Interface mutations in a minibinder against a putative pre-16S rRNA nuclease

The target was a putative pre-16S rRNA nuclease from Bacillota.

Target sequence: MRLMGIDFGDARVGIALSDPLGIMAQGYETLDNDGTDSLFYKIQSIIKEKEVTTIVIGLPKNMDNSEGFRADATKEFAQKLKSFTDAKIEFCDERLTTVSAHGMLSEMNVRGKKRKGAVDTLSAALILETYMRKNGF

Starting binder sequence: PWRPNEKEYLEVGRMLEEAKDVDEAMAILRDALRMWISQGVDSPEIIVSLIHLYIRLRELLPPKDLEKADRTMMEIIDEAERQ

Structure prediction before any mutation:
């Protein structure tokens, strides 16, 4: 009944969840990406506990609309994630967000450890909310 | 890890959408900060939540109010970081 937003990265993965009615996205957790299946089991556990039915993954594209190695890595992540859940997997073009997490954190002068912990979950929440708005939530 | 309670988060979002003017909206955000700090938490998820709620609010504000809102939001974030 919930949607999950994912900001995939090589070292860390940001997770956001919607409420069950799809009113708002909320940052949920930052997960370590150590290159093992541990990441996928942690995501699977959240999906099961929160009854996630749709997963929205941010898709980085170059400004010329091409896709590079980051988009390829994200698609590989998504393909492997399909083995761990029956939830629907959707992509959200990260260029569609009106505000970047890094940009907003810089404008508000967020620094240090609070910035590092904040950027991943804020990015995931913005990805998820962008998808939700575009799809009639 | 700690994060704002879902019902509290939704209620703050609803209150921001119903605020009569920018002064009330920013007071709601400041009160949310103080409520979450009072729970004894030094978590980056407080700042994440406030910034996300502010992004949503900013889309509702008339252009004439944005400079004041941005300045007030920076004060709120500065207060959050001092905790």
């Amino acid at each position: 009944m919930r949607l999950m937003g994912i900001d995939f990265g090589d070292a860390r993965v940001g997770i956001a969840l919607s409420d069950p009615l799809g009113i708002m996205a909320q940052g949920y957790e930052t997960l370590d990406n150590d290159g093992t299946d541990s990441l996928f089991y942690k995501i699977q556990s959240i999906i099961k506990e929160k009854e996630v039915t749709t997963i929205v993954i941010g898709l980085p594209k170059n400004m010329d609309n091409s896709e590079g190695f980051r988009a390829d890595a994200t698609k590989e992540f998504a393909q492997k994630l399909k083995s761990f859940t029956d939830a629907k997997i959707e992509f959200c073009d990260e260029r569609l967000t009106t505000v970047s997490a890094h940009g907003m954190l810089s404008e508000m002068n967020v620094r240090g450890k609070k910035r590092k912990g904040a950027v991943d979950t804020l990015s995931a929440a913005l990805i998820l909310e962008t998808y939700m708005r575009k799809n009639g939530f | 890890p700690w994060r704002p309670n879902e019902k509290e988060y939704l209620e703050v979002g609803r209150m921001l959408e119903e605020a009569k003017d920018v002064d009330e909206a920013m007071a709601i955000l400041r009160d949310a900060l103080r409520m979450w700090i009072s729970q004894g938490v030094d978590s980056p998820e407080i700042i994440v939540s406030l910034i996300h709620l502010y992004i949503r609010l900013r889309e509702l504000l008339p252009p004439k109010d944005l400079e004041k809102a941005d300045r007030t939001m920076m004060e709120i974030i500065d207060e959050a970081e001092r905790q």

Every structure and outcome here was predicted by computer, and none was measured in a laboratory.

1. M74K and E81Q together scored above the starting binder, and this variant became the working design. Both lay in binder helix 4. Lys74 kept methionine's contact with target Met108 and also reached Glu107, a suitable neighbor for a positive charge. Gln81 retained the hydrogen bond to the target's Arg111 backbone, while also bonding to the Asn109 backbone and resting against Val110. Either mutation could have supplied the gain.

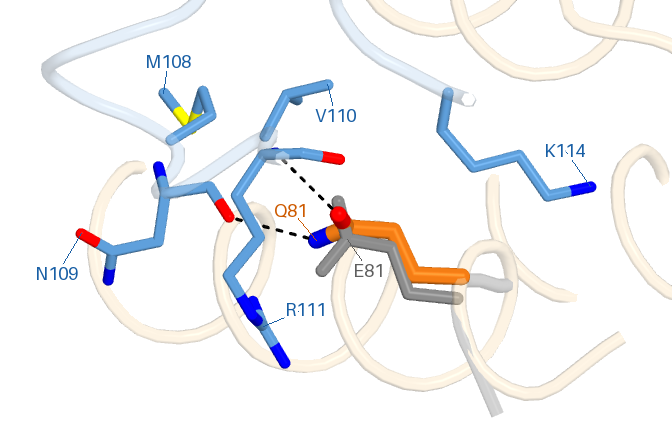
E81Q near target Asn109, Val110 and Arg111, with the old side chain gray, the new one orange and target residues blue. Only one of the repeated predictions is pictured each time, with dashes for its possible hydrogen bonds; only those that persist from model to model count as bonds in the text.

2. E6A, V48L and R56K were predicted to be strongly deleterious as a set. Alanine in helix 1 removed the salt bridge to target Arg2. In helix 3, Leu48 lost target Thr121, while Lys56 still paired with target Glu129 but no longer met Met24. These losses may have added up.

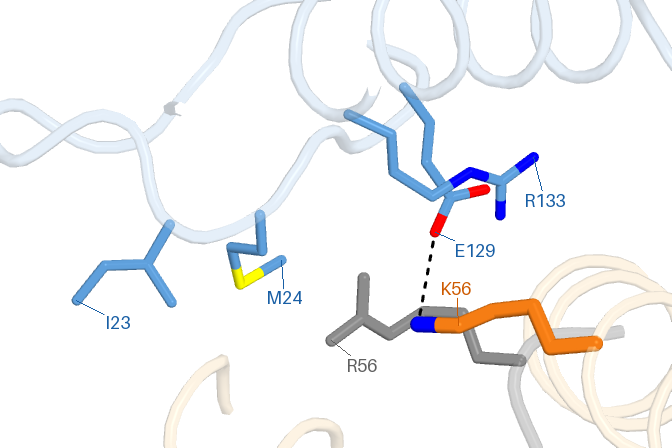
R56K beside target Met24, Glu129 and Arg133.

3. I47E scored below the working design. This helix 3 isoleucine had rested against target Val110 and Lys114, and glutamate exchanged that packing for a salt bridge to Lys114. The charge pair apparently did not repay the loss of nonpolar contact.

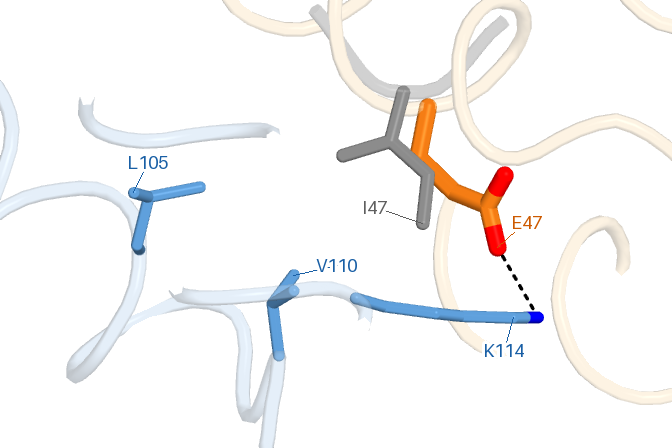
I47E among target Leu105, Val110 and Lys114.

4. W2K was predicted to be beneficial and was carried forward. Tryptophan in the binder's opening loop had made no lasting target contact, whereas lysine grazed target Tyr28 and Glu29. A positive charge near that glutamate plausibly helped. Elsewhere, binder Ser43 gained a hydrogen bond to target Lys114 as binder Asp42 lost its salt bridge there.

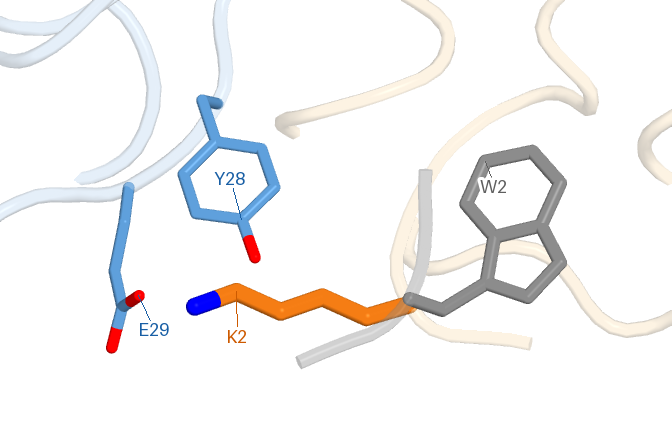
W2K next to target Tyr28 and Glu29.

5. The combination of K2F, P44D and Q81F scored far below the working design. Phe2 made no lasting contact, Asp44 in helix 3 left target Lys114 and Gly117 for Met108, and Phe81 could not reproduce glutamine's hydrogen bonds. The binder also shifted on the target, making individual effects hard to separate.

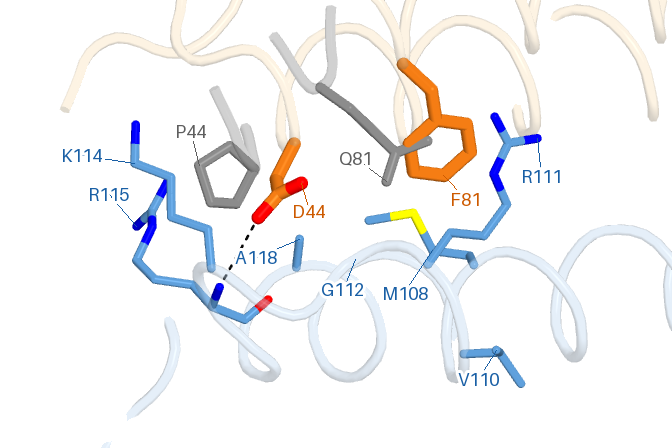
Q81F and P44D with target Met108, Arg111 and Lys114.

6. Y9F, E45M and H52L were jointly predicted to be beneficial, and all entered the working design. Phe9 in helix 1 gave up a hydrogen bond to the target's Ala25 backbone but lay against Met24, Ala25 and Gln26. In helix 3, Met45 settled against target Gly27, Tyr28 and Thr121, where glutamate had made only glancing contacts. Leu52 traded histidine's hydrogen bonds to target Ala25 and Glu129 for packing with Gln26, Leu122 and Ala125. Nonpolar fit seemed to outweigh the lost bonds, although no single mutation could be credited.

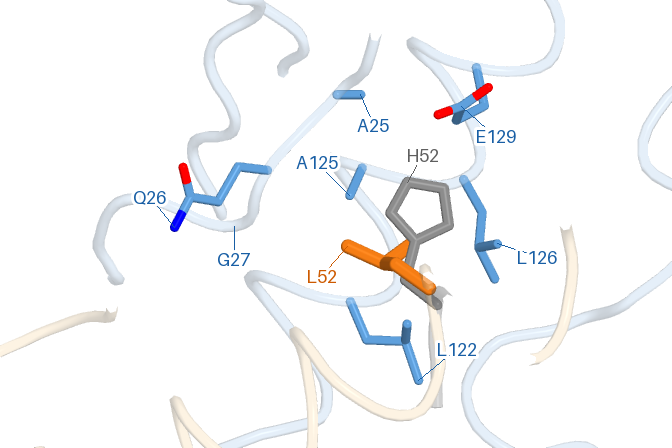
H52L amid target Ala25, Gln26, Leu122, Ala125 and Glu129.

7. R56A, E59Q and I77V were predicted to be neutral together and were not kept. The helix 3 salt bridges to target Glu129 and Arg133 disappeared, while Val77 in helix 4 preserved contact with target Met108. Those bridges therefore appeared dispensable, as often happens when water competes for charged groups.

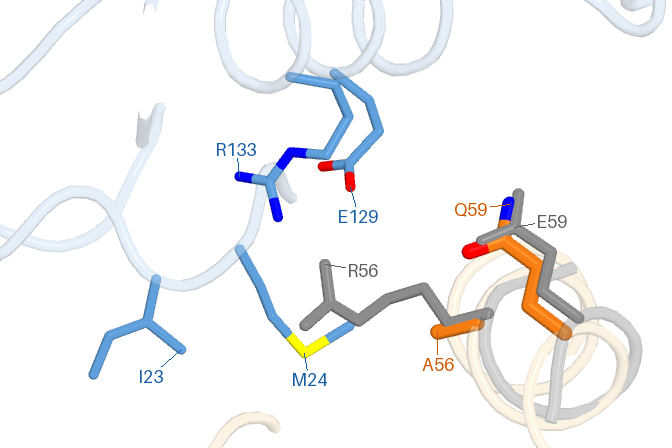
R56A and E59Q facing target Met24, Glu129 and Arg133.

8. With E17R and R82A, the binder scored about level with the working design, which stayed unchanged. Neither original residue had steadily engaged the target. Arg17 in helix 1 only brushed target Ile23 and Met24, and Ala82 in helix 4 remained unengaged, consistent with positions outside the main interface.

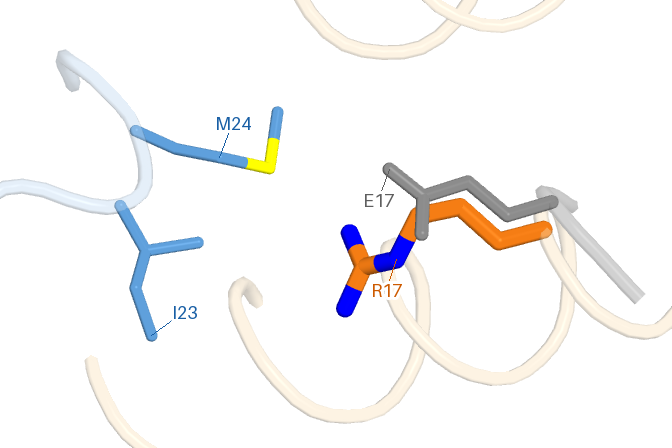
E17R near target Ile23 and Met24.

9. F9Y with L66Y was predicted to be neutral and was set aside. Tyr9 restored the hydrogen bond to the target's Ala25 backbone while keeping the ring's contacts, and position 66 in helix 4 stayed off the interface. The hydroxyl thus seemed to matter little, suggesting that the gain in step 6 owed more to binder positions 45 or 52.

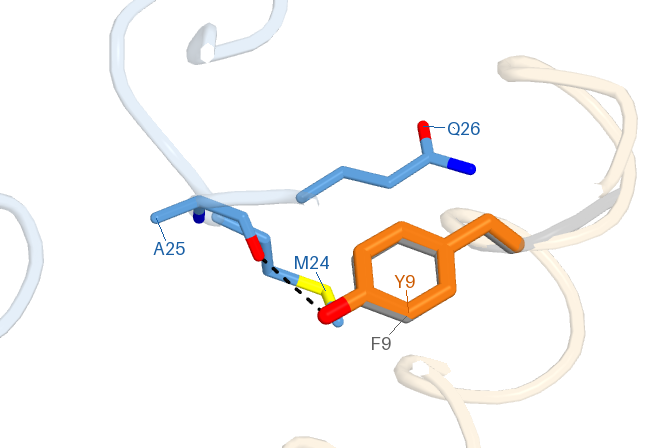
F9Y alongside target Met24, Ala25 and Gln26.

10. I55F and Q81W scored below the working design. Phe55 in helix 3 kept target Met104 and added Met108. Trp81 still lay against target Arg111 and Lys114, but lost Val110 and the backbone hydrogen bonds. The larger rings apparently did not make up for what glutamine had provided.

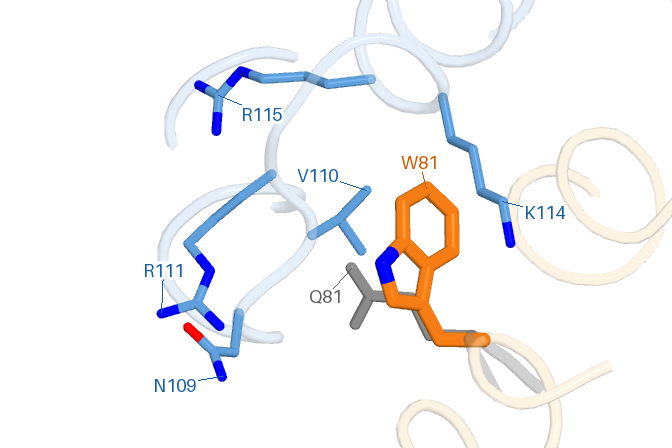
Q81W by target Asn109, Val110, Arg111 and Lys114.

11. N5H, L10V and R56P were predicted to be severely deleterious. The binder could not be placed reliably, so its new contacts were unknown. Previously, loop residue Asn5 had skimmed target Gln26, Leu10 had covered target Asp19, Ile23 and Met24, and Arg56 had paired with target Glu129. Since alanine had been tolerated at binder position 56, disruption of helix 3 by proline was a likelier cause than the missing charge.

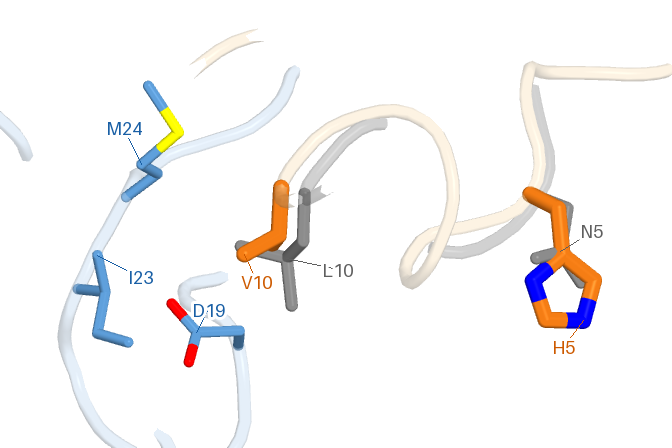
L10V and N5H with target Asp19, Ile23 and Met24.

12. The variant carrying F9V, L10Y and M45Q scored below the working design. In helix 1, Val9 retained only target Gln26, and Tyr10 only target Ile23. Gln45 replaced methionine's packing with a hydrogen bond to the target's Gly117 backbone. Thinner nonpolar coverage across these sites probably explained the decline.

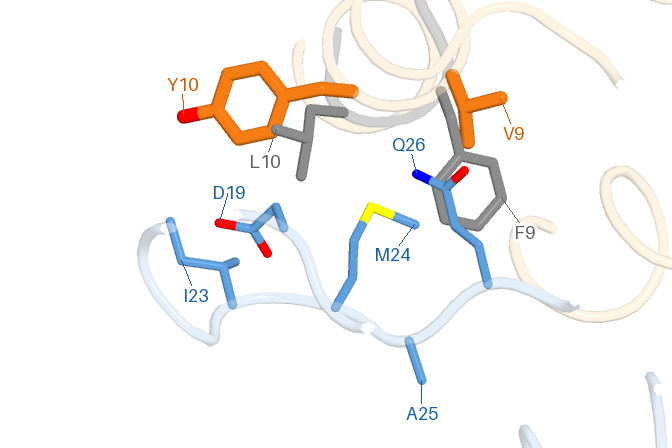
F9V and L10Y near target Asp19, Ile23, Met24 and Gln26.

13. K74Y was predicted to be neutral, and lysine stayed. Tyrosine surrendered the salt bridge to target Glu107 but contacted Met108 and hydrogen-bonded to Asn109. The alternative interactions appeared roughly equivalent.

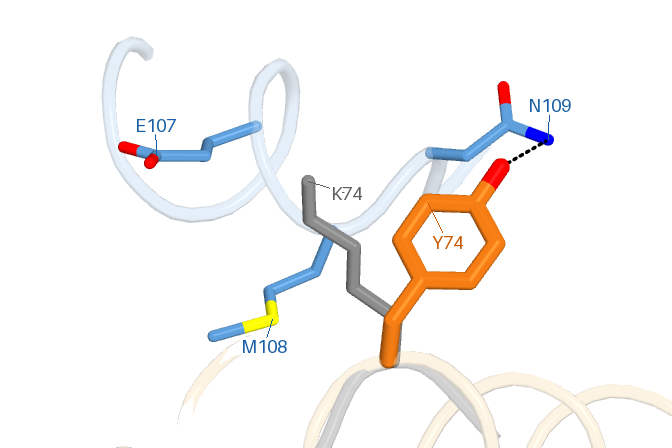
K74Y beside target Glu107, Met108 and Asn109.

14. Together, L10Y, V48S and Q81G were predicted to be deleterious. Tyr10 lost target Asp19, and the small, polar Ser48 no longer reached target Leu122. Gly81 had no side chain with which to bond to the target backbone. Each mutation removed contact, so any could have contributed.

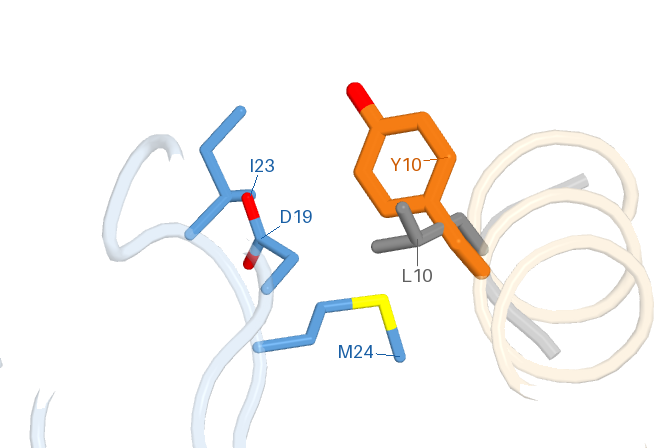
L10Y with target Asp19, Ile23 and Met24.

15. I47M and K74H scored on a par with the working design and were not adopted. Met47 kept target Val110 and added Lys114; set beside step 3, this suggested that nonpolar character mattered more here than exact shape. His74 exchanged the salt bridge with target Glu107 for a hydrogen bond to its backbone and contact with Met108.

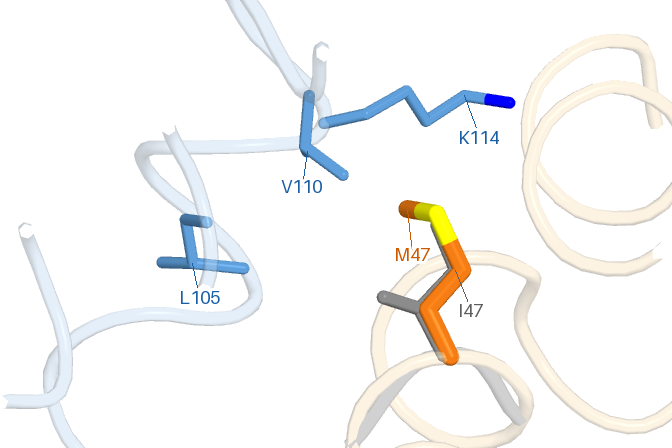
I47M among target Leu105, Val110 and Lys114.

16. Q81Y paired with Q83Y was predicted to be deleterious. Tyr81 leaned on target Arg111 without glutamine's hydrogen bonds, and the terminal Tyr83 lost a faint contact with target Lys114. Binder Ser43 and Pro44 also let go of that lysine, suggesting that the added bulk disturbed neighboring interactions.

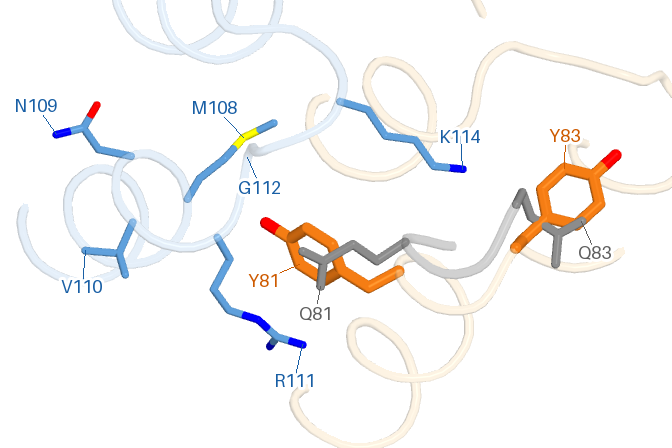
Q81Y and Q83Y around target Asn109, Arg111 and Lys114.

17. I55Y, R56W and Q81R scored far below the working design. No dependable arrangement of the complex emerged, so contacts could not explain the result. The original residues had engaged target Met104, Met24, Glu129 and the loop around Val110, and adjacent large rings on helix 3 may have been hard to accommodate.

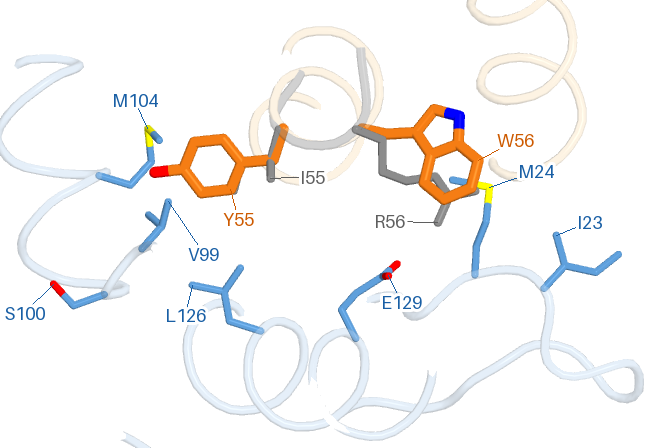
I55Y and R56W, superimposed on the earlier design's pose, near target Met24, Met104 and Glu129.

18. E6R, V48E and L52K were predicted to be strongly deleterious in combination. Arg6 put a positive charge near target Arg2, where glutamate had formed a salt bridge. Glu48 brought a charge against target Ala118 and Leu122, and Lys52 left target Leu122 and Ala125 to pair with Glu129. Repulsion and the cost of burying charge probably outweighed both that bridge and Glu48's new hydrogen bond to the target's Gly27 backbone.

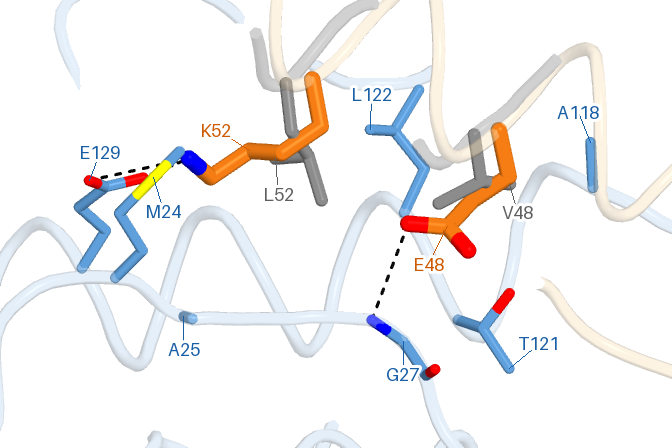
L52K and V48E with target Gly27, Ala118, Leu122 and Glu129.

The best design overall was the working design from step 6, carrying W2K, Y9F, E45M, H52L, M74K and E81Q. It scored far above the starting binder, and its interface was predicted with confidence.

Final binder sequence: PKRPNEKEFLEVGRMLEEAKDVDEAMAILRDALRMWISQGVDSPMIIVSLILLYIRLRELLPPKDLEKADRTMKEIIDEAQRQ

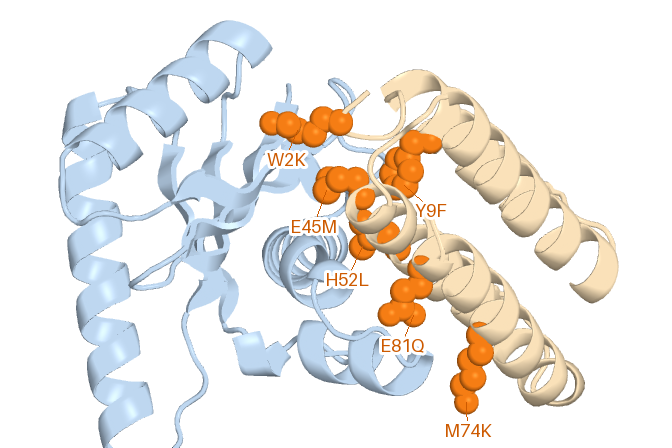
The whole final complex, with the target pale blue, the binder pale orange and side chains that differ from the start as orange spheres.

The predictions favored a nonpolar face on binder helix 3. Met45 lay against target Gly27, Tyr28 and Thr121, while Val48 and Leu52 covered the target helix around Leu122. Isoleucine or methionine at position 47 met target Val110, and Ile51 and Ile55 met target Met104. In helix 1, phenylalanine or tyrosine at position 9 and leucine at 10 suited the target surface around Met24.

Around this core, the favored binder residues were polar: Lys2, which formed a salt bridge with target Glu29 in the final complex, Glu6 opposite target Arg2, and Gln81 bonding to the target backbone at Asn109 and Arg111. Every variant that replaced Glu6 or Gln81 scored lower, though always with other mutations present. Binder position 74 accepted lysine, tyrosine or histidine, and the salt bridges from positions 56 and 59 seemed optional.

The predictions disfavored glutamate at binder position 47. With less certainty, because the mutations came in groups, they also argued against charges at 48 and 52, a positive charge at 6, smaller side chains at 9 and 10, tyrosine at 10, large rings at 55, 56 and 81, and proline at 56 within helix 3.